Interviewer: The target is a bacterial lipase, an enzyme that hydrolyses fats. Its sequence is: MGKFIVVLLLSLSANSAIAKECVVLLHGMARSEDSMEKMSKQLKTDGYRVSNYGYPSTSLEIEDIASKHVPQAIADCGNAKVVHFVTHSLGGIVLRKYLSENSIIPLGRVVMLGPPNQGSEVVDALKHVPGFEFINGPAGSQLGTEEDSVPNSLGPVTYPVGIIAGSSTFNPLLSQMLPNPDDGKVSVERTKVAGMTDHVVLPVTHTFMMRNDEVISQVKRFLKTGEFEH

The starting binder is a 76-residue minibinder: MRKFIEEFRIQILSDFLMGFLAAVYYVKKRNKDDGDDGGFSDDDYKELFRIFLIMLAIYLIIMKIAEDFEDKEKKQ

Here is the predicted structure of the unmutated complex.
Amino acid sequence: MGKFIVVLLLSLSANSAIAKECVVLLHGMARSEDSMEKMSKQLKTDGYRVSNYGYPSTSLEIEDIASKHVPQAIADCGNAKVVHFVTHSLGGIVLRKYLSENSIIPLGRVVMLGPPNQGSEVVDALKHVPGFEFINGPAGSQLGTEEDSVPNSLGPVTYPVGIIAGSSTFNPLLSQMLPNPDDGKVSVERTKVAGMTDHVVLPVTHTFMMRNDEVISQVKRFLKTGEFEH
Amino acid sequence: MRKFIEEFRIQILSDFLMGFLAAVYYVKKRNKDDGDDGGFSDDDYKELFRIFLIMLAIYLIIMKIAEDFEDKEKKQ
Repeated sequence: MGKFIVVLLLSLSANSAIAKECVVLLHGMARSEDSMEKMSKQLKTDGYRVSNYGYPSTSLEIEDIASKHVPQAIADCGNAKVVHFVTHSLGGIVLRKYLSENSIIPLGRVVMLGPPNQGSEVVDALKHVPGFEFINGPAGSQLGTEEDSVPNSLGPVTYPVGIIAGSSTFNPLLSQMLPNPDDGKVSVERTKVAGMTDHVVLPVTHTFMMRNDEVISQVKRFLKTGEFEH
Repeated sequence: MRKFIEEFRIQILSDFLMGFLAAVYYVKKRNKDDGDDGGFSDDDYKELFRIFLIMLAIYLIIMKIAEDFEDKEKKQ
């Protein structure tokens, strides 16, 4: 009786004393939190608490998404000892916008999947074609490559950022607008940002990269160690 | 309800529409490079319609593959 009660109490106490780290997931353009669900499940199996947060990506500008939604996504982490981020595409720019004006204490590590950190030439080409803003919203129109675009105005990152860029596409019409290699929406080169900790290229598409097992493995490694496997 | 098709249906449709916007851009750019500043000719509309049909076929193939993948998971 006493030995089993003590072992159970110690096991419960050990689990309670191990503060869970939280990972906030920010989906990309024209998506929902459902696109990040496989990533969420995989991170939960590693013991993370996960805030898989849905935000209106097609109806608001980047500044408004950052100010109205990032605080709520963080709040869903509760009393977590460390808050990490995994972002897809637009989600990385939303986070950078938030962090340009705010602190997160305790901020952990950030992994960005296919981020338009220097904008995208697809936006340059298409933002004036009728229908673009209907598909992508006002935030999508802010992702051009001009020097005063939102991604290029945000400056370097000062926190640990790992970037996973995709090098595969099934859309040659969009890929032709981008320097090679590219993932169909963002060139590998334009995913980079000054101050990044690590950068890796995988043969994945922009659309499905968050579901790829090697991408997920690299995310887990960066969150744990601060570097990718090369 | 979260199925592969439901989770990515909007994104796959968005990618299809973006591809078509790119086709519109390329026809417009080609016409401007050739010095043609008019609107789209009948031949331009036929070309864009042909591109739309090809892209629709690709979209339908992608959706069929996604449906087959989901059916395989249900049988597990």

What is the site like?

Designer: It has a hydrophobic stretch, including Leu126, Phe132, Ile135, Leu173 and Met177, and a more polar region around Arg31, Asp34 and Lys185, with Phe208 nearby. The binder's first helix lies across both. All structures and binding outcomes here are computed, not measured.

Interviewer: Each trial edits the reference, the best binder so far. Is Arg2Glu + Tyr45Phe a predicted gain, loss or neutral?

Designer: Neutral. Position 2 in the first helix and position 45 in the second make no lasting target contact, before or after. The starting design remains the reference.

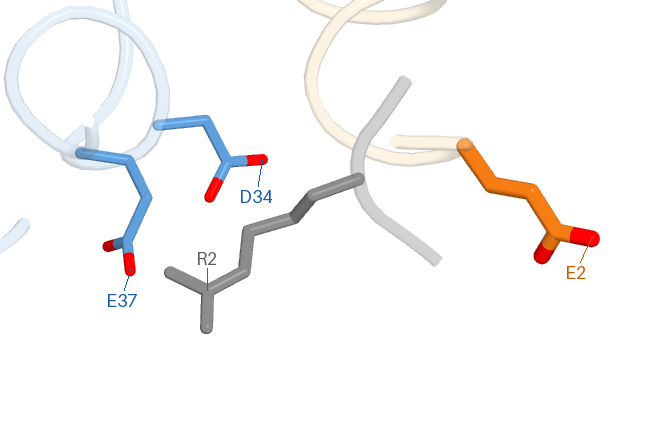
Arg2Glu near target Asp34 and Glu37, with the old side chain gray, the new one orange and target residues blue. The close-ups each come from a single predicted structure, whose polar contacts are dashed; the text counts only contacts that most of the models share.

Interviewer: Does Ile12Leu + Asp15Glu strengthen predicted binding?

Designer: No, it stays about the same. The longer Glu15 keeps the salt bridge to target Lys185 and hydrogen bond to Thr207, and also bonds to Asn171. But Leu12 loses isoleucine's contact with target Phe208. These effects may cancel, and neither edit is kept.

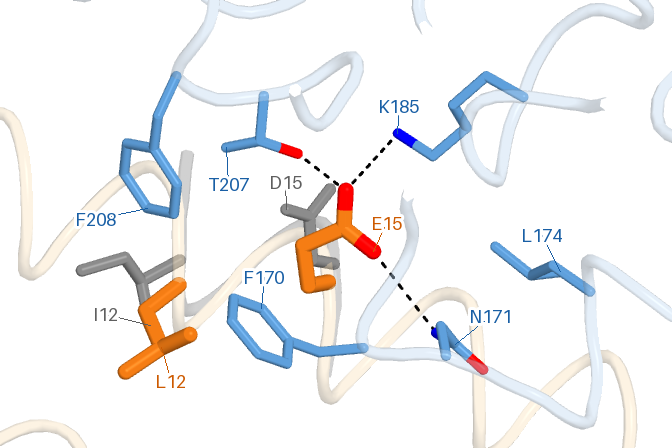
Asp15Glu and Ile12Leu with target Asn171, Lys185, Thr207 and Phe208.

Interviewer: Is Phe8Thr + Leu17Thr + Tyr25Trp harmful or helpful?

Designer: Very harmful, apparently: the prediction cannot place the binder reliably. In the reference, Phe8 rests against target Phe208, Leu17 against Ile135, and Tyr25 against Ala125, Leu126 and Met177. Threonines offer less hydrophobic surface and tryptophan may crowd, but the blame cannot be divided.

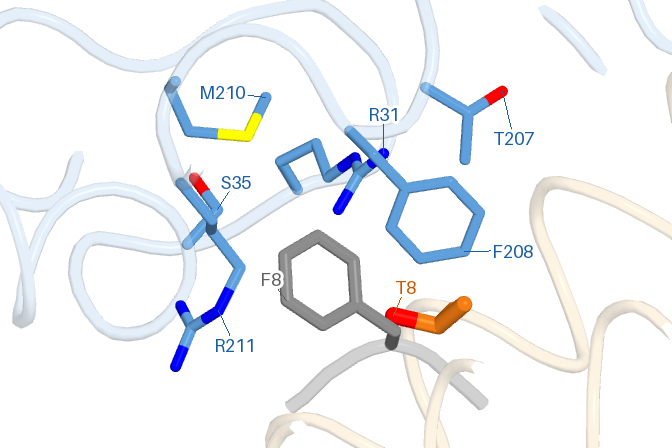
Phe8Thr with target Thr207, Phe208 and Met210.

Interviewer: How would you characterise the predicted effect of Arg2Glu + Ala22Ile?

Designer: Strongly unfavourable, with no dependable binding position. Arg2Glu was tolerated earlier, so suspicion falls on Ala22Ile. Alanine sits against target Leu173, perhaps too closely to admit a branched side chain.

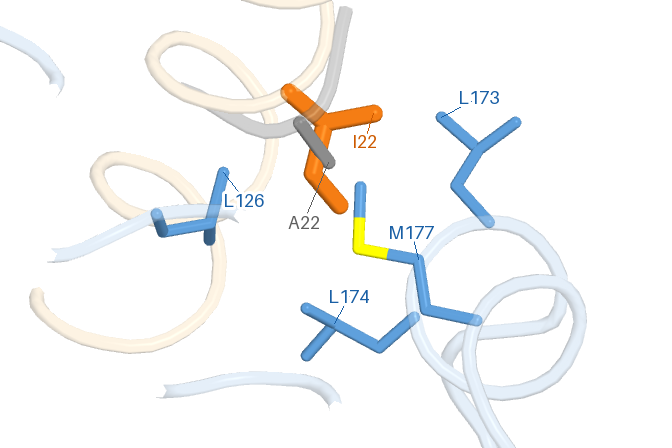
Ala22Ile with target Leu126, Leu173, Leu174 and Met177.

Interviewer: What label does the prediction give Gln11Arg + Tyr25Trp?

Designer: A large loss, with the binder's placement uncertain. Gln11 hydrogen-bonds to target Arg31 and touches Thr207, so arginine there could meet a like charge. Tryptophan may also fit Tyr25's hydrophobic patch poorly.

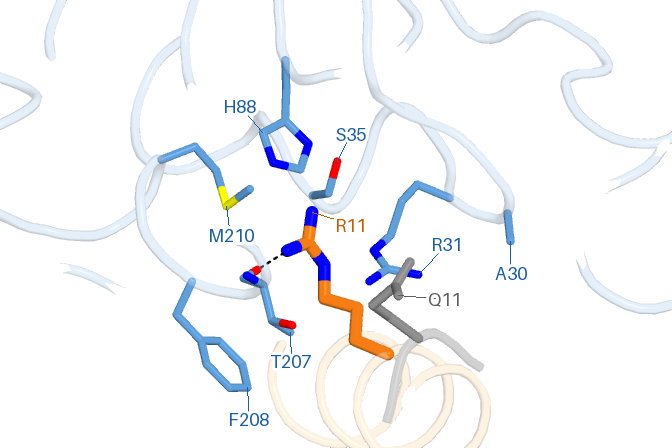
Gln11Arg with target Arg31, Thr207 and Phe208.

Interviewer: Does Glu7Lys + Ile12Gly + Tyr25Val improve predicted binding?

Designer: No, it gets far weaker, and no clear complex emerges. The charge reverses beside target Asp34, glycine removes the side chain touching Phe208, and valine has less reach than Tyr25. Glycine may also loosen the helix.

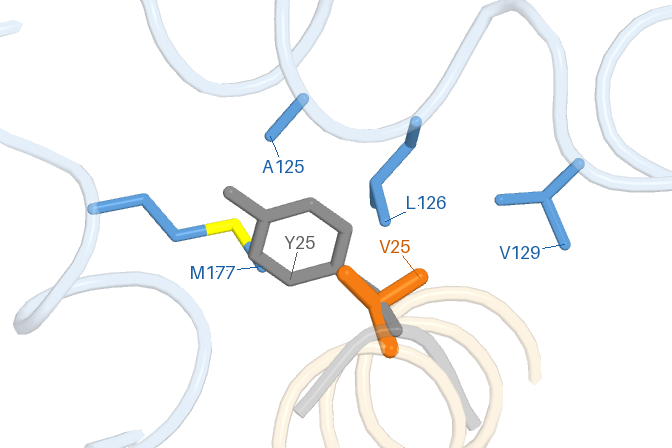
Tyr25Val with target Ala125, Leu126, Val129 and Met177.

Interviewer: Does the prediction find Ser14Val + Ile62Val harmful or helpful?

Designer: Neither, apparently. Ser14 only grazes target Ala30 and Ile135. Valine settles against Ala30, seemingly too little to matter, while position 62 in the second helix stays off the interface. The reference stands.

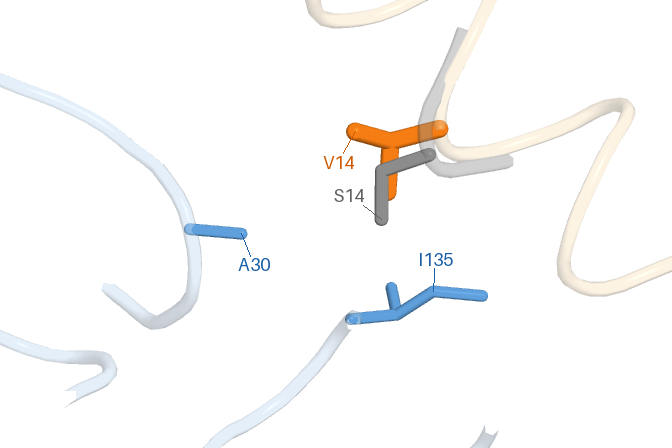
Ser14Val with target Ala30 and Ile135.

Interviewer: What effect is expected from Glu7Lys + Gln11Arg + Ile62Leu?

Designer: A very unfavourable one, leaving no trustworthy arrangement. Ile62 has no lasting target contact, so positions 7 and 11 are likelier causes. Lysine might seem to suit target Asp34, but both edits bring positive charge near Arg31.

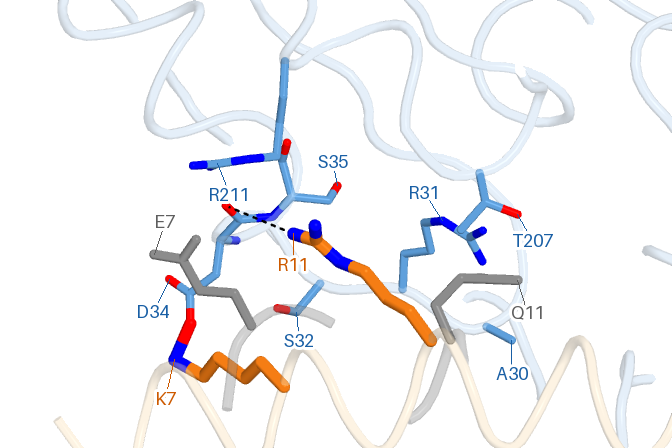
Gln11Arg and Glu7Lys with target Arg31, Asp34 and Arg211.

Interviewer: Gain, loss or neutral for Phe8Leu + Tyr26Val?

Designer: A predicted loss, and the placement becomes doubtful. Phe8 meets target Phe208, while Tyr26 lies against Leu173 and Met177 and hydrogen-bonds to Leu173's backbone. Both replacements are hydrophobic but smaller, and valine's side chain cannot make that bond, so hydrophobicity alone seems insufficient.

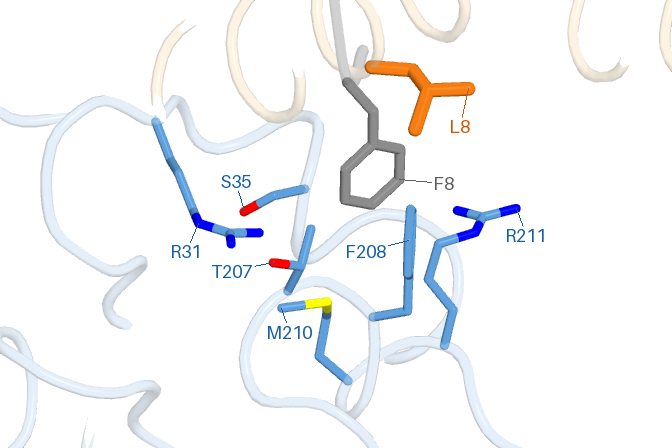
Phe8Leu with target Thr207, Phe208 and Arg211.

Interviewer: Does Glu6Arg + Ser14Tyr + Leu17Gln strengthen binding?

Designer: Yes, it is predicted to, and this becomes the reference. Arg6 forms a salt bridge with target Asp34, where glutamate had no lasting contact. Tyr14 reaches across Ala30, Ile135 and Asn136, hydrogen-bonding to Asn136, and Gln17 keeps leucine's contact with Ile135. Binder Leu21 gains target Gly131, while binder Met18 loses Ile135. The new charge pair and better filling are plausible causes, though neither is isolated.

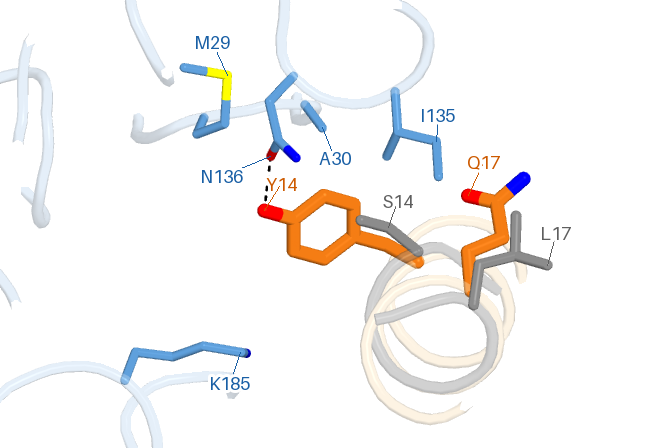
Ser14Tyr and Leu17Gln with target Ala30, Ile135 and Asn136.

Interviewer: Is Phe4Gly + Glu7Gln + Gln11Arg expected to harm or help?

Designer: To harm, apparently. Glycine loses Phe4's contact with target Arg211, and Gln7 loses glutamate's hydrogen bond to Ser32. Arg11 bonds to the backbone of target Ser35 but sits close to Arg31 and Arg211. Repulsion would fit the earlier Gln11Arg trials too.

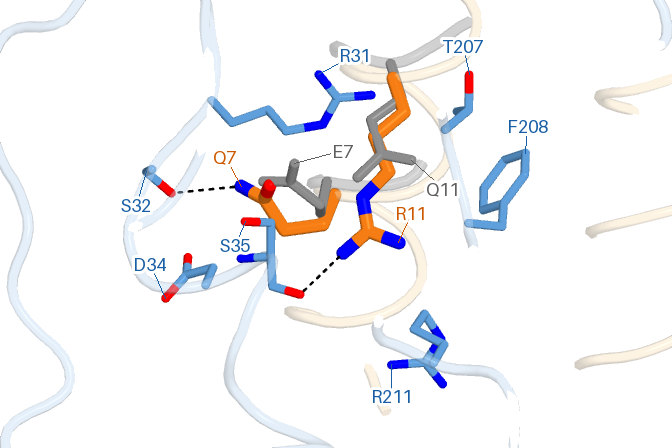
Gln11Arg and Glu7Gln with target Arg31, Ser32, Ser35 and Arg211.

Interviewer: How would you characterise Phe4Tyr + Gln17Asp + Met18Lys?

Designer: Strongly unfavourable: predicted binding suffers and the complex is unresolved. Phe4 touches target Arg211, Gln17 touches Ile135, and Met18 brushes Val122, Leu126, Phe132 and Leu174. Charges at 17 and 18 would probably shed water without finding good partners in those oily surroundings.

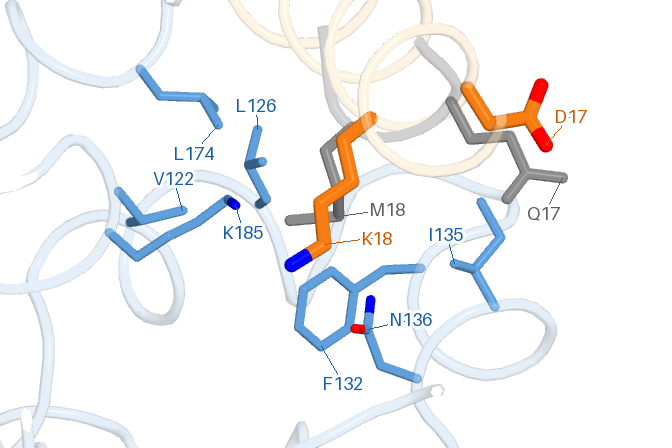
Met18Lys and Gln17Asp, laid onto the reference's pose, with target Leu126, Phe132, Ile135 and Leu174.

Interviewer: Which label fits Gly19Thr + Ala23His?

Designer: A predicted gain, and both edits join the reference. Gly19 hardly reached the target, whereas threonine hydrogen-bonds to Asn171. His23 leans against target Leu173, where alanine had no lasting contact. Binder Lys3 also gains a salt bridge to target Glu37. Both edits seem to use vacant space.

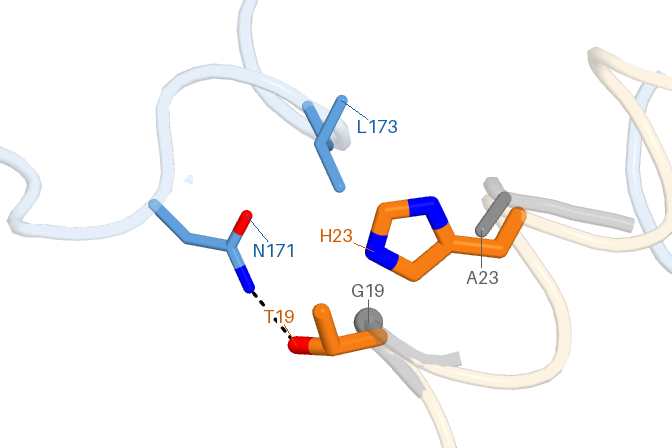
Gly19Thr and Ala23His with target Asn171 and Leu173.

Interviewer: Does Met18Asp + Leu21Tyr + His23Tyr strengthen predicted binding?

Designer: No, it gets much weaker, with no convincing placement. Leu21 nestles among target Leu126, Val129, Gly131, Phe132 and Ile135, where tyrosine may be too large. Asp18 again puts charge beside hydrophobic residues, and Tyr23 alters the contact with Leu173. Any could contribute.

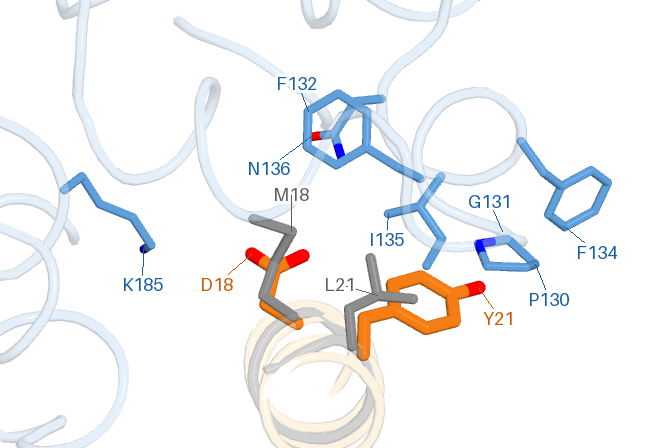
Leu21Tyr and Met18Asp, laid onto the reference's pose, with target Gly131, Phe132 and Ile135.

Interviewer: Is Glu7Asn + His23Phe + Tyr25Asp harmful or helpful?

Designer: Harmful, by the prediction. Asn7 trades hydrogen bonds with target Ser32 for one to Ser35's backbone, and Phe23 still touches Leu173. Asp25 keeps Leu126 but loses Ala125 and Met177, and binder Tyr26 loses its hold on Leu173 and Met177. That end of the helix appears to need its rings against the target.

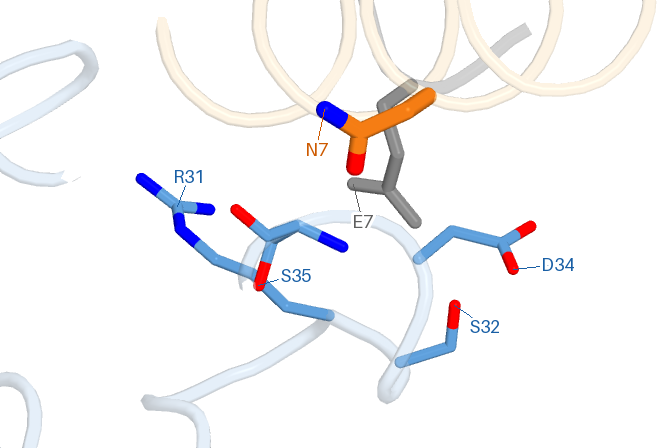
Glu7Asn with target Arg31, Ser32, Asp34 and Ser35.

Interviewer: And the predicted effect of Glu7Asp + Asp15Glu?

Designer: Favourable: binding improves, and both are kept. Glu7 bonded to target Ser32 but lay near Asp34's like charge; the shorter Asp7 forms a salt bridge with Arg31. Glu15 keeps Lys185, swaps its hydrogen bond from Thr207 to Asn171, and touches Phe170. Binder Tyr14 loses target Met29. Asp15Glu was neutral alongside Ile12Leu, so its share is uncertain.

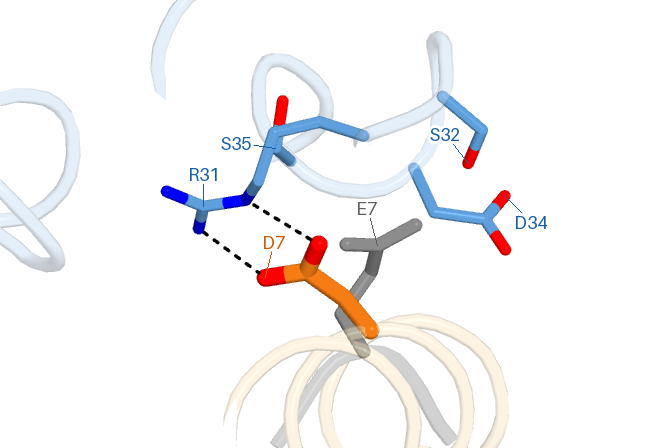
Glu7Asp with target Arg31, Ser32, Asp34 and Ser35.

Interviewer: Which design is best overall?

Designer: That last one, predicted to bind far better than the start, with a confidently modelled interface. It carries Glu6Arg + Glu7Asp + Ser14Tyr + Asp15Glu + Leu17Gln + Gly19Thr + Ala23His.

Its sequence is: MRKFIRDFRIQILYEFQMTFLAHVYYVKKRNKDDGDDGGFSDDDYKELFRIFLIMLAIYLIIMKIAEDFEDKEKKQ

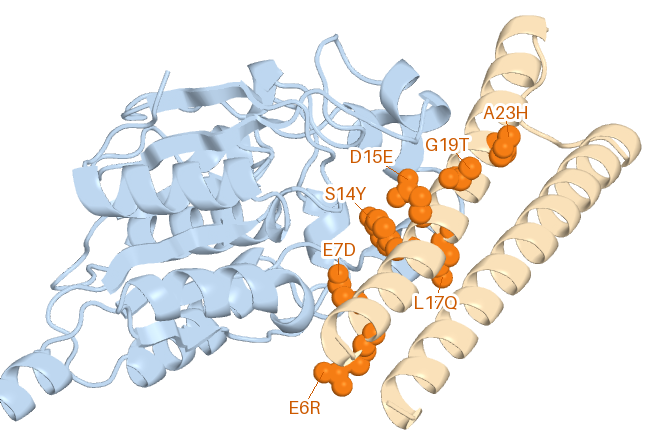
The final complex, with the target pale blue, the binder pale orange and side chains that differ from the start as orange spheres.

Interviewer: What does this target want from a binder?

Designer: The predictions favour one helix serving both regions. In the polar region, they favour matched charges: binder Lys3 with target Glu37, Arg6 with Asp34, Asp7 with Arg31, and Glu15 with Lys185. Uncharged hydrogen-bonding side chains suit positions 11, 14 and 19, with tyrosine's ring adding surface at 14.

For close packing, they favour keeping binder Phe4 against target Arg211, Phe8 against Phe208, and Leu21, Tyr25 and Tyr26 along the hydrophobic stretch, with a small residue at 22 and histidine at 23.

These lessons come from combined edits, so each is an inference. The predictions argue against positive charge at 7 or 11, charge at 17 or 18, extra bulk at 21 or 22, and shrinking or enlarging Tyr25.